# Side-chain swaps in a nanobody against a DUF493 protein

The target, a DUF493 domain-containing protein from Phycisphaerae (possibly one domain of it): MNNEMSSARPNFEYPCAWGYSLIAGQESHIHLAIRQTFGQHPVQIGELRKSSGGRWCAVNVDTTVTDESQRKSFLETLRKCVGIRYVL

The starting nanobody: QVQLVESGGGLVQAGGSLRLSCAASGITFSIPLMGWYRQAPGKERELVAGIIIEDDDTYYADSVKGRFTISRDNAKNTVYLQMNSLKPEDTAVYYCAAISESENYPVYWGQGTQVTVSS

A model of the two together, with the target as the first chain:
């Protein structure tokens, strides 16, 4: 199985909880990305974590998404923000 | 082309341990990051742990910090998730995921391996 479309995305009804994990070299880039992506949309921002070698910051952002389009739009915006190395 | 295969799941009592493995095959380039996600019935898929292959930097979800350890085999594109002090709340399908060289989000996913923790 290729993990596409089958068991990897359960049949949740929207709105639903959704989280993004942001990896960047600087904390300031994470905060900028959150502001640019979510604006006034409510989010819970987790504790900043440094990678074990100290090179990367990681922050979880949890929110509620109203539909699949919004969920995908948040991902597309986050992954293109300056300084964001990965969106997990 | 690229295939991720998880193994090591199963049924274990609370307080027990399991070790998951994820073997990547079909790779003609380096994979910059691999990680483990989990999804419990009726819940969202969540990131559990990740490792940046280039420098072995790791990171963990708060819920597993101190109990789970991600590591890799230096000889191959294989990652492991050592899960200790397991709780019923850890019951989920665990998925291995990887980022392609050209993207910054996971595009390769394994089929998943079930972990069930009984009390």
């Amino acid at each position: 199985m290729n993990n596409e479309m089958s068991s990897a995305r359960p049949n949740f009804e929207y709105p639903c909880a959704w989280g993004y994990s942001l990896i960047a070299g600087q904390e300031s880039h994470i905060h900028l990305a959150i502001r640019q992506t979510f604006g006034q949309h409510p989010v819970q921002i987790g504790e900043l974590r440094k990678s074990s070698g100290g090179r990367w910051c990681a922050v979880n952002v949890d929110t509620t998404v109203t539909d699949e389009s919004q969920r995908k739009s948040f991902l597309e915006t986050l992954r293109k923000c300056v300084g964001i190395r990965y969106v997990l | 082309q690229v295939q991720l295969v998880e193994s090591g799941g199963g049924l274990v009592q609370a307080g027990g341990s399991l070790r998951l493995s994820c073997a990547a095959s079909g790779i003609t380039f380096s994979i910059p990051l691999m990680g483990w996600y989990r999804q419990a019935p009726g819940k969202e898929r969540e990131l559990v742990a990740g490792i940046i292959i280039e420098d072995d930097d790791t990171y963990y979800a708060d819920s597993v910090k101190g109990r789970f350890t991600i590591s890799r085999d230096n000889a191959k594109n294989t990652v492991y998730l050592q899960m200790n002090s397991l709780k019923p709340e850890d019951t989920a399908v665990y998925y291995c995921a990887a980022i392609s060289e050209s993207e910054n989000y996971p595009v390769y996913w394994g089929q998943g391996t079930q972990v069930t923790v009984s009390s």

The site spans a sheet face carrying the target's I23, W56, R85, Y86 and L88, a loop from R49 to R55, and the helical R79. At the start, the nanobody's CDR2 lay along that loop, while CDR1 and CDR3 met Y86 and L88.

Numbering is sequential along each chain, not by an antibody scheme, and all swaps are in the nanobody. Structures and binding changes alike come from a model's prediction of each variant's interface, not from measurement.

## D55->W

Predicted affinity was lower with D55->W in CDR2. The aspartate had made a salt bridge with the target's R55 and a hydrogen bond to its W56. Tryptophan lay against both and reached the target's R85, but kept neither polar bond, and the pose shifted. Extra bulk apparently did not make up for this.

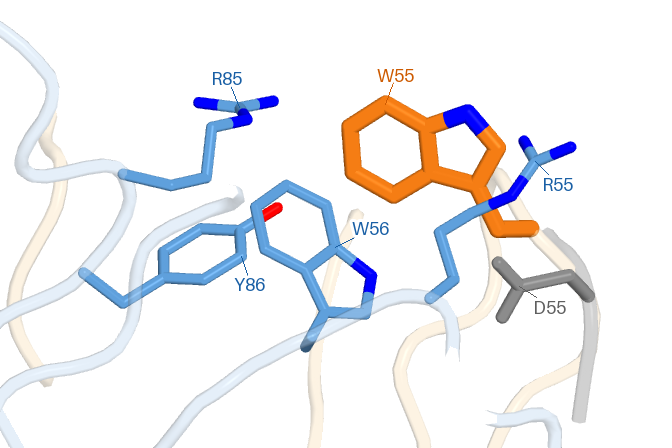
D55->W beside target R55, W56, R85 and Y86, with the old side chain gray, the new one orange and target residues blue. The close-ups each come from a single predicted structure, whose polar contacts are dashed; the text follows the consensus of the predictions, so the two can differ.

## L33->N/N104->T

The L33->N/N104->T mutant scored below the starting design. L33 in CDR1 had rested on the target's Y86 and L88, and N104 in CDR3 had hydrogen-bonded to the backbone of its R79 and V87. The mutant could not be placed reliably. A polar amide may suit that hydrophobic patch poorly, but either swap could be responsible.

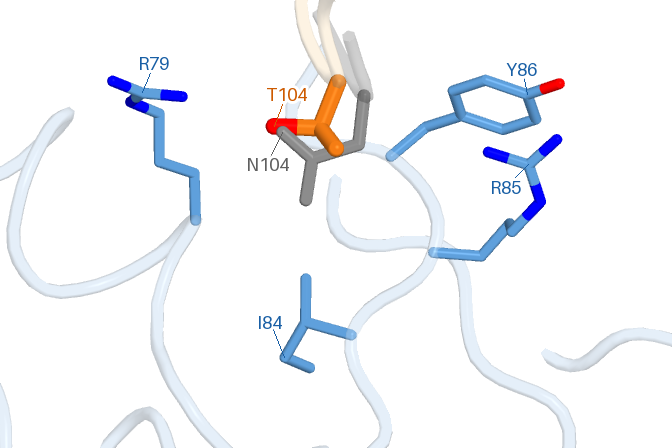
N104->T near target R79, I84, R85 and Y86.

## D57->P/N104->Y

D57->P/N104->Y was predicted to be strongly deleterious. D57 in CDR2 had hydrogen-bonded to the target's S51 and G53 backbone, which a proline side chain cannot do, and tyrosine added a large ring where N104 had met the target's R79 and Y86. No trustworthy pose emerged to show which mattered.

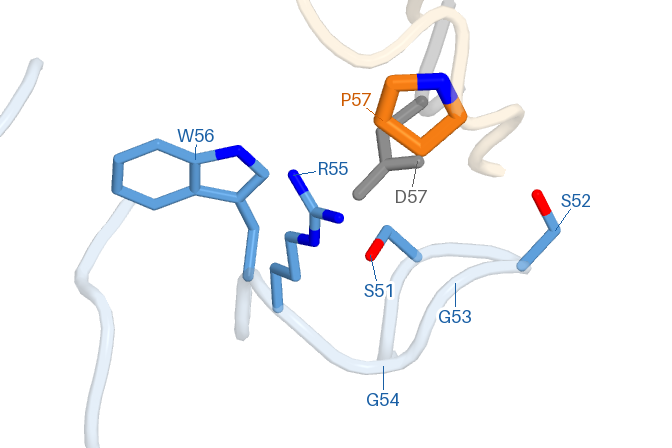
D57->P at the target's S51 to W56 segment.

## D57->S/Y108->T

D57->S/Y108->T scored level with the starting design and was not kept. Serine only grazed the target's S51, S52 and W56, giving up the aspartate's hydrogen bonds, while CDR3 position 108 had no steady contact either way. The pose shifted and the binder's E54 gained a salt bridge with the target's R55, perhaps offsetting the loss.

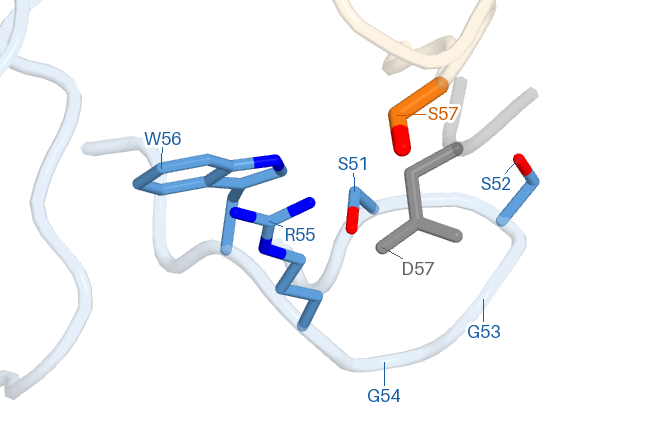
D57->S beside target S51, S52 and W56.

## D55->R

D55->R was predicted to be neutral, so the starting design stayed. Arginine replaced the salt bridge to the target's R55 with a close like charge and lost the hydrogen bond to its W56. However, the binder's D57 took over the pairing with that target arginine, which may have compensated.

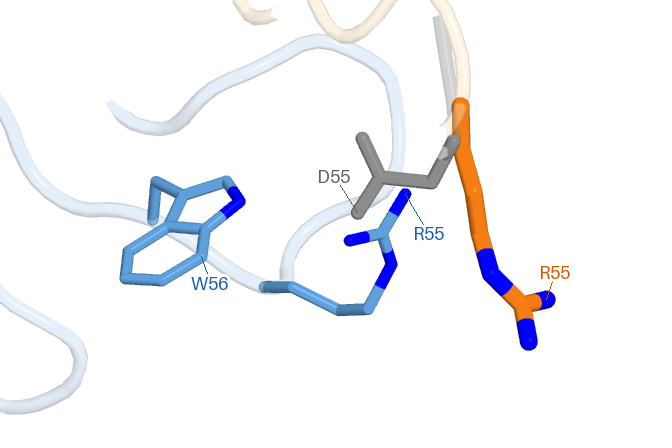
D55->R beside target R55 and W56.

## D57->I/Y59->H

Predicted affinity was much lower for D57->I/Y59->H, both in CDR2. Isoleucine cannot reproduce D57's hydrogen bonds to the target loop, and histidine is smaller and more polar than the tyrosine that had covered the target's I23 and L88. The pose was too uncertain to separate these effects.

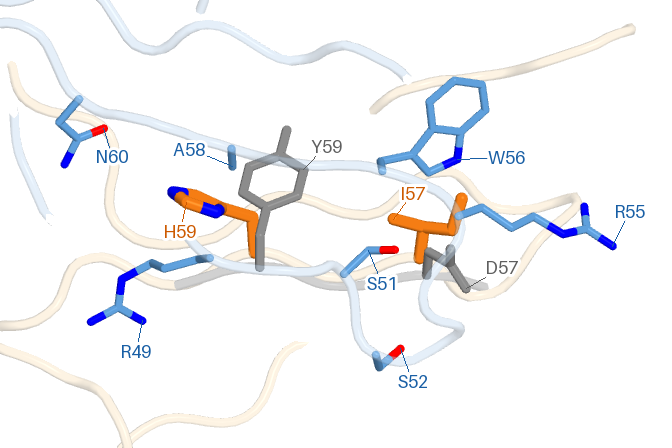
D57->I/Y59->H laid onto the earlier design's pose, near target R49, S51, W56 and A58.

## N104->G

N104->G left predicted affinity about unchanged and was not adopted. Glycine lost the asparagine's packing on the target's R79 and Y86 and the backbone bond to V87, but its own backbone bonded to R79. The binder's V107 also reached the target's L88. The asparagine side chain therefore seemed dispensable.

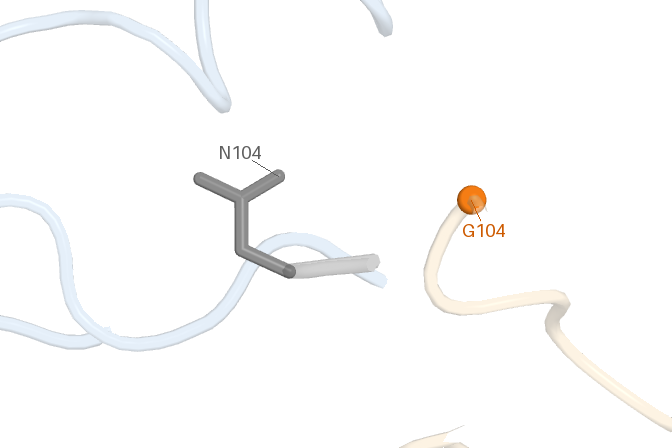
N104->G with the old binder laid onto the new pose and no target residue close enough to draw.

## P106->V

P106->V in CDR3 scored above the starting design and became the best design so far. Proline had touched the target's L88, whereas valine made no steady contact. The gains came elsewhere: the binder's Y105 hydrogen-bonded to the target's V87 backbone, and framework Y95 met the target's A8. Removing proline's backbone constraint may have let CDR3 settle differently.

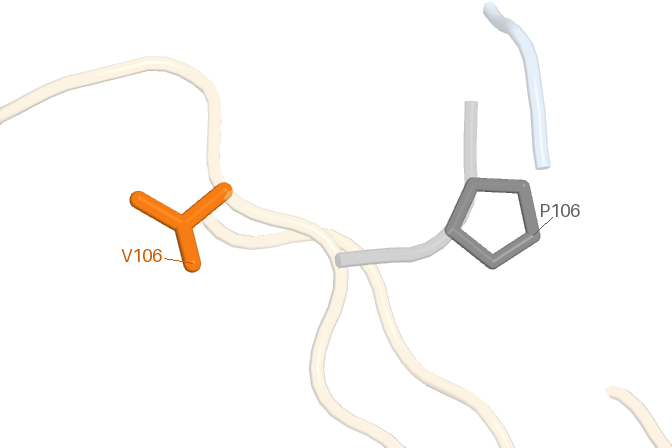
P106->V with the old binder laid onto the new pose and no target residue near enough to show.

## L33->V

Added to the P106->V design, L33->V was predicted to be deleterious. Leucine had spanned the target's I23, Y86 and L88, but the shorter valine reached only Y86. The pose shifted, costing the hydrogen bonds from binder Y37 to target S21 and from binder Y105 to target V87. In these surroundings, valine apparently left the patch underfilled.

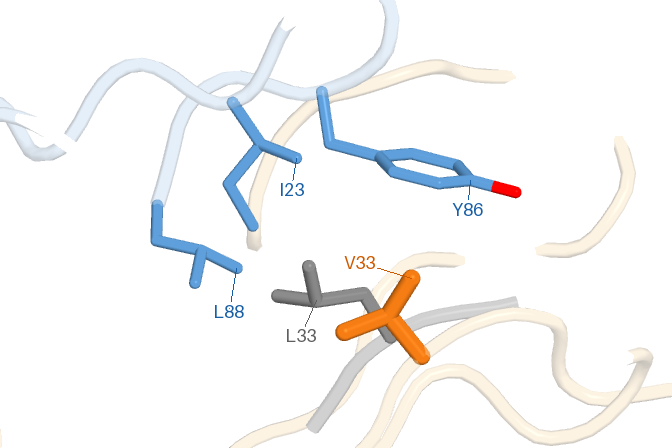
L33->V beside target I23, Y86 and L88.

## I99->L

I99->L in CDR3 scored below the best design so far. Isoleucine had contacted the target's Y86 and L88, while leucine kept only Y86, and the binder's Y95 left the target's A8. The two isomers branch at different carbons, and leucine's shape seemed to fit this version of the interface less well.

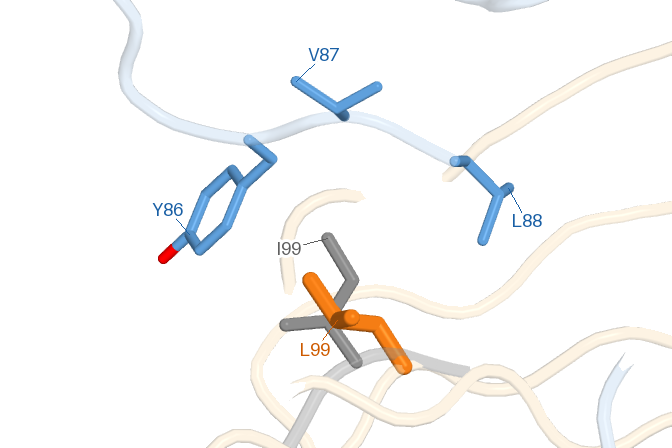
I99->L beside target Y86, V87 and L88.

## D55->R

With V106 in place, D55->R gave much lower predicted affinity. Again the bonds to the target's R55 and W56 gave way to two positive charges side by side. This time the binder's D57 gained no replacement salt bridge, which plausibly explains why a previously tolerated swap became costly.

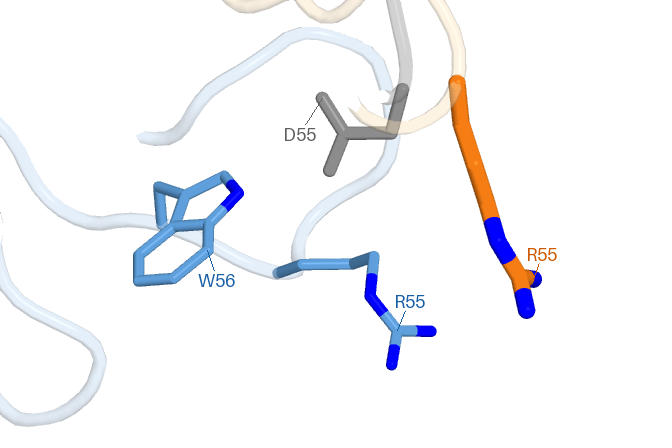
D55->R next to the target's R55 and W56.

## P32->S/D57->E

P32->S/D57->E was predicted to be beneficial and was carried forward with V106. In CDR1, serine kept proline's contact with the target's Y86 and added side-chain and backbone hydrogen bonds to it. The longer glutamate kept the bonds to the target's S51 and G53 and also reached the backbone of G54 and R55. The binder's E54 gained a salt bridge with that arginine too, though its Y105 lost the bond to target V87. Both swaps added polar bonds, and neither can be credited alone.

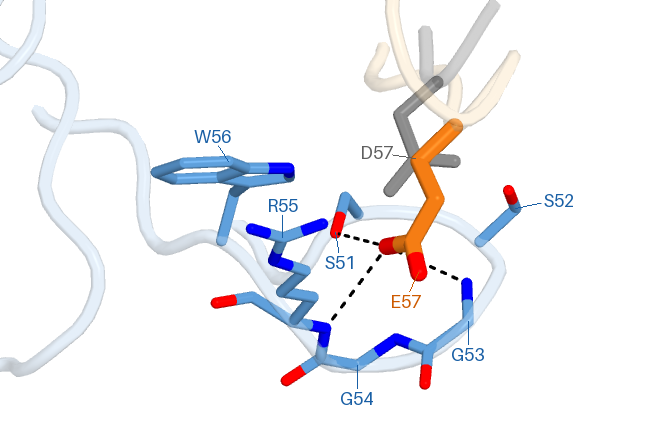
D57->E along target S51, G53, G54, R55 and W56.

## E101->Y

E101->Y in CDR3 scored far below the best design so far. Glutamate had formed a salt bridge with the target's R85, whereas tyrosine found no steady partner. Hydrogen bonds from binder S32 to target Y86 and from binder Y105 to target R85 also vanished, suggesting that the charge pair had supported its neighbors.

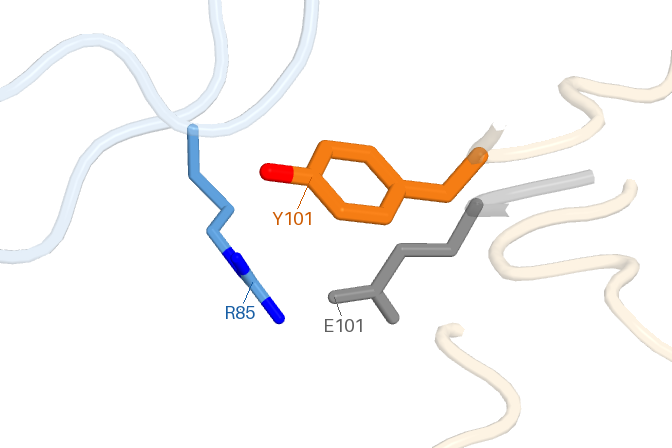
E101->Y near target R85.

## I99->L

In the design carrying S32, E57 and V106, I99->L raised predicted affinity and was kept. As before, leucine held the target's Y86 and let go of L88. Now, though, the binder's E54 hydrogen-bonded to Y86, its E101 packed against that ring, and its Y105 regained the target's V87 backbone. These gains seemingly outweighed losing the bonds from binder S32 to Y86 and from Y105 to the target's R85.

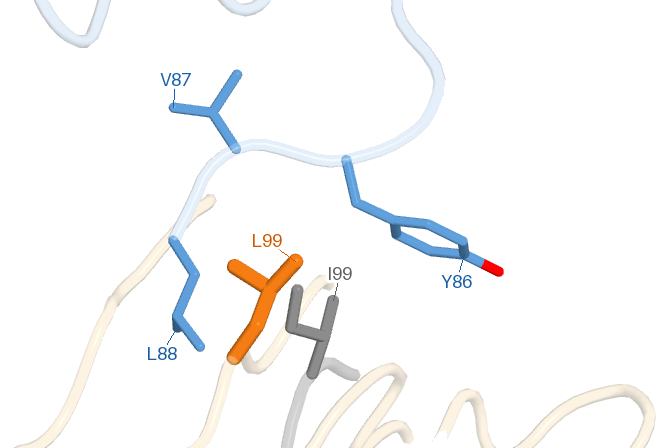
I99->L facing the target's Y86, V87 and L88.

## T58->N

Predicted affinity fell with T58->N in CDR2. Both residues bonded to the target's S52 through their backbone, but only threonine added a side-chain hydrogen bond. Its short hydroxyl group probably suited that spacing better than asparagine's longer amide.

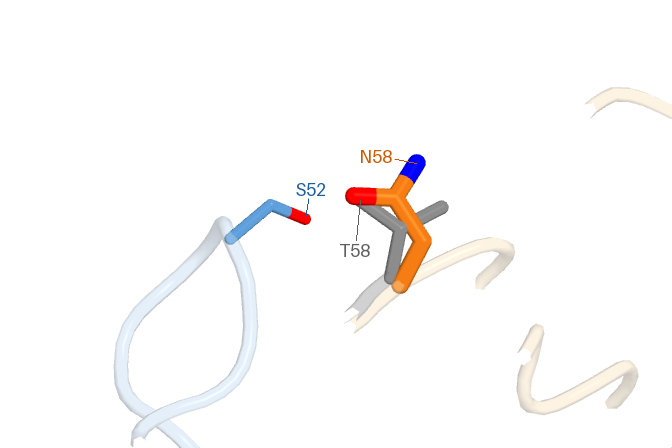
T58->N beside target S52.

## L33->V

With S32, E57, L99 and V106 present, L33->V scored above the best design so far and replaced it. Here leucine had touched only the target's L88, while valine contacted I23, Y86 and L88. The binder's L99 also reached L88, although its Y37 lost that contact. In both backgrounds tested, the predictions preferred whichever residue at 33 covered more of this patch.

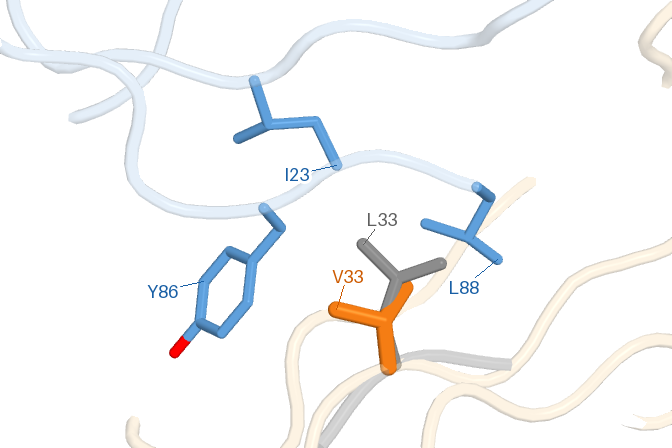
L33->V facing the target's I23, Y86 and L88.

## V107->H

V107->H in CDR3 was predicted to be deleterious. Histidine kept valine's contact with the target's L88, added L75 and hydrogen-bonded to the V87 backbone. But binder V33 lost target L88, and framework residues Y37 and R45 lost the target's S21 and W18, respectively. The larger ring may have gained locally at its neighbors' expense.

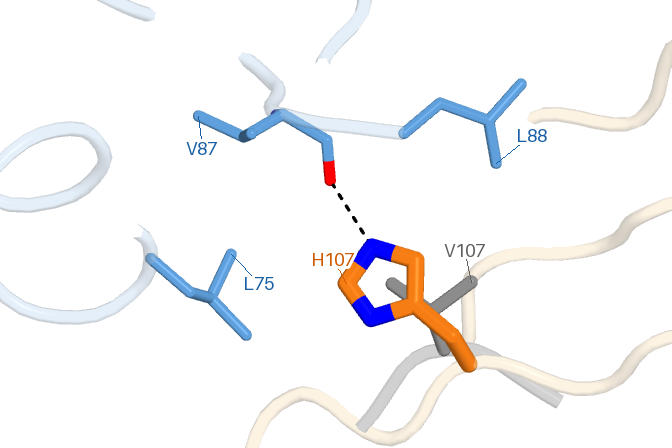
V107->H among target L75, V87 and L88.

## L99->I

The reversion L99->I scored far below the best design so far. Both isomers touched the target's Y86 and L88, so the direct contacts don't explain the drop. With isoleucine, binder V33 lost L88 and binder I52 and E101 lost Y86, though Y37 and Y105 gained contacts. Leucine probably fitted better among these particular neighbors.

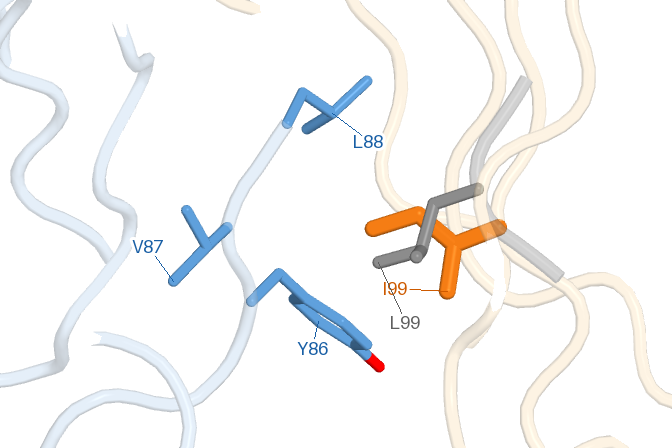
L99->I beside target Y86, V87 and L88.

## The resulting design

The best design overall carried P32->S/L33->V/D57->E/I99->L/P106->V. It had a confidently modelled interface and much higher predicted affinity than the start.

Its sequence: QVQLVESGGGLVQAGGSLRLSCAASGITFSISVMGWYRQAPGKERELVAGIIIEDDETYYADSVKGRFTISRDNAKNTVYLQMNSLKPEDTAVYYCAALSESENYVVYWGQGTQVTVSS

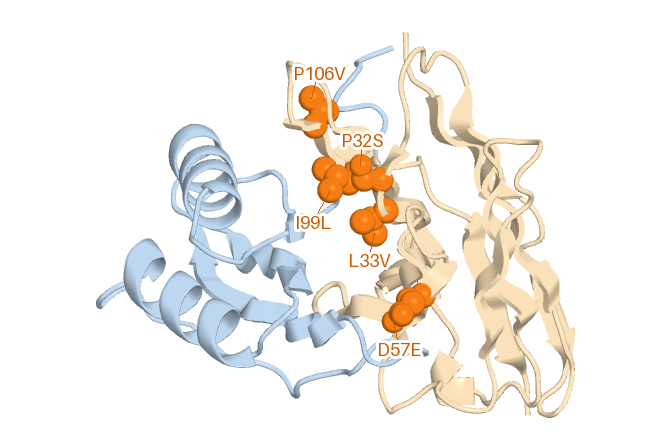
The whole final complex, with the target pale blue, the binder pale orange and side chains that differ from the start as orange spheres.

## What this target wants from a binder

The predictions favor hydrophobic cover over the target's I23, Y86 and L88, supplied by binder V33, I52, Y59, L99 and V107. Positions 33 and 99 are best chosen together with their neighbors, since the same swaps helped or hurt depending on the background. Valine was preferred to proline at 106, seemingly for an indirect reason.

Around that patch, they favor acids facing the target's arginines: binder E101 at R85, D55 at R55 and E54 at both. Along the target's S51 to R55 loop, they favor hydrogen bonding from binder T58 and E57, although E57 was only tested together with S32, which rests on the target's Y86.

The predictions argue against aromatics in place of the acids at binder 55 and 101, an uncompensated positive charge at 55, asparagine at 58 and histidine at 107. A swap that adds contacts of its own can still lower predicted affinity when its neighbors lose theirs.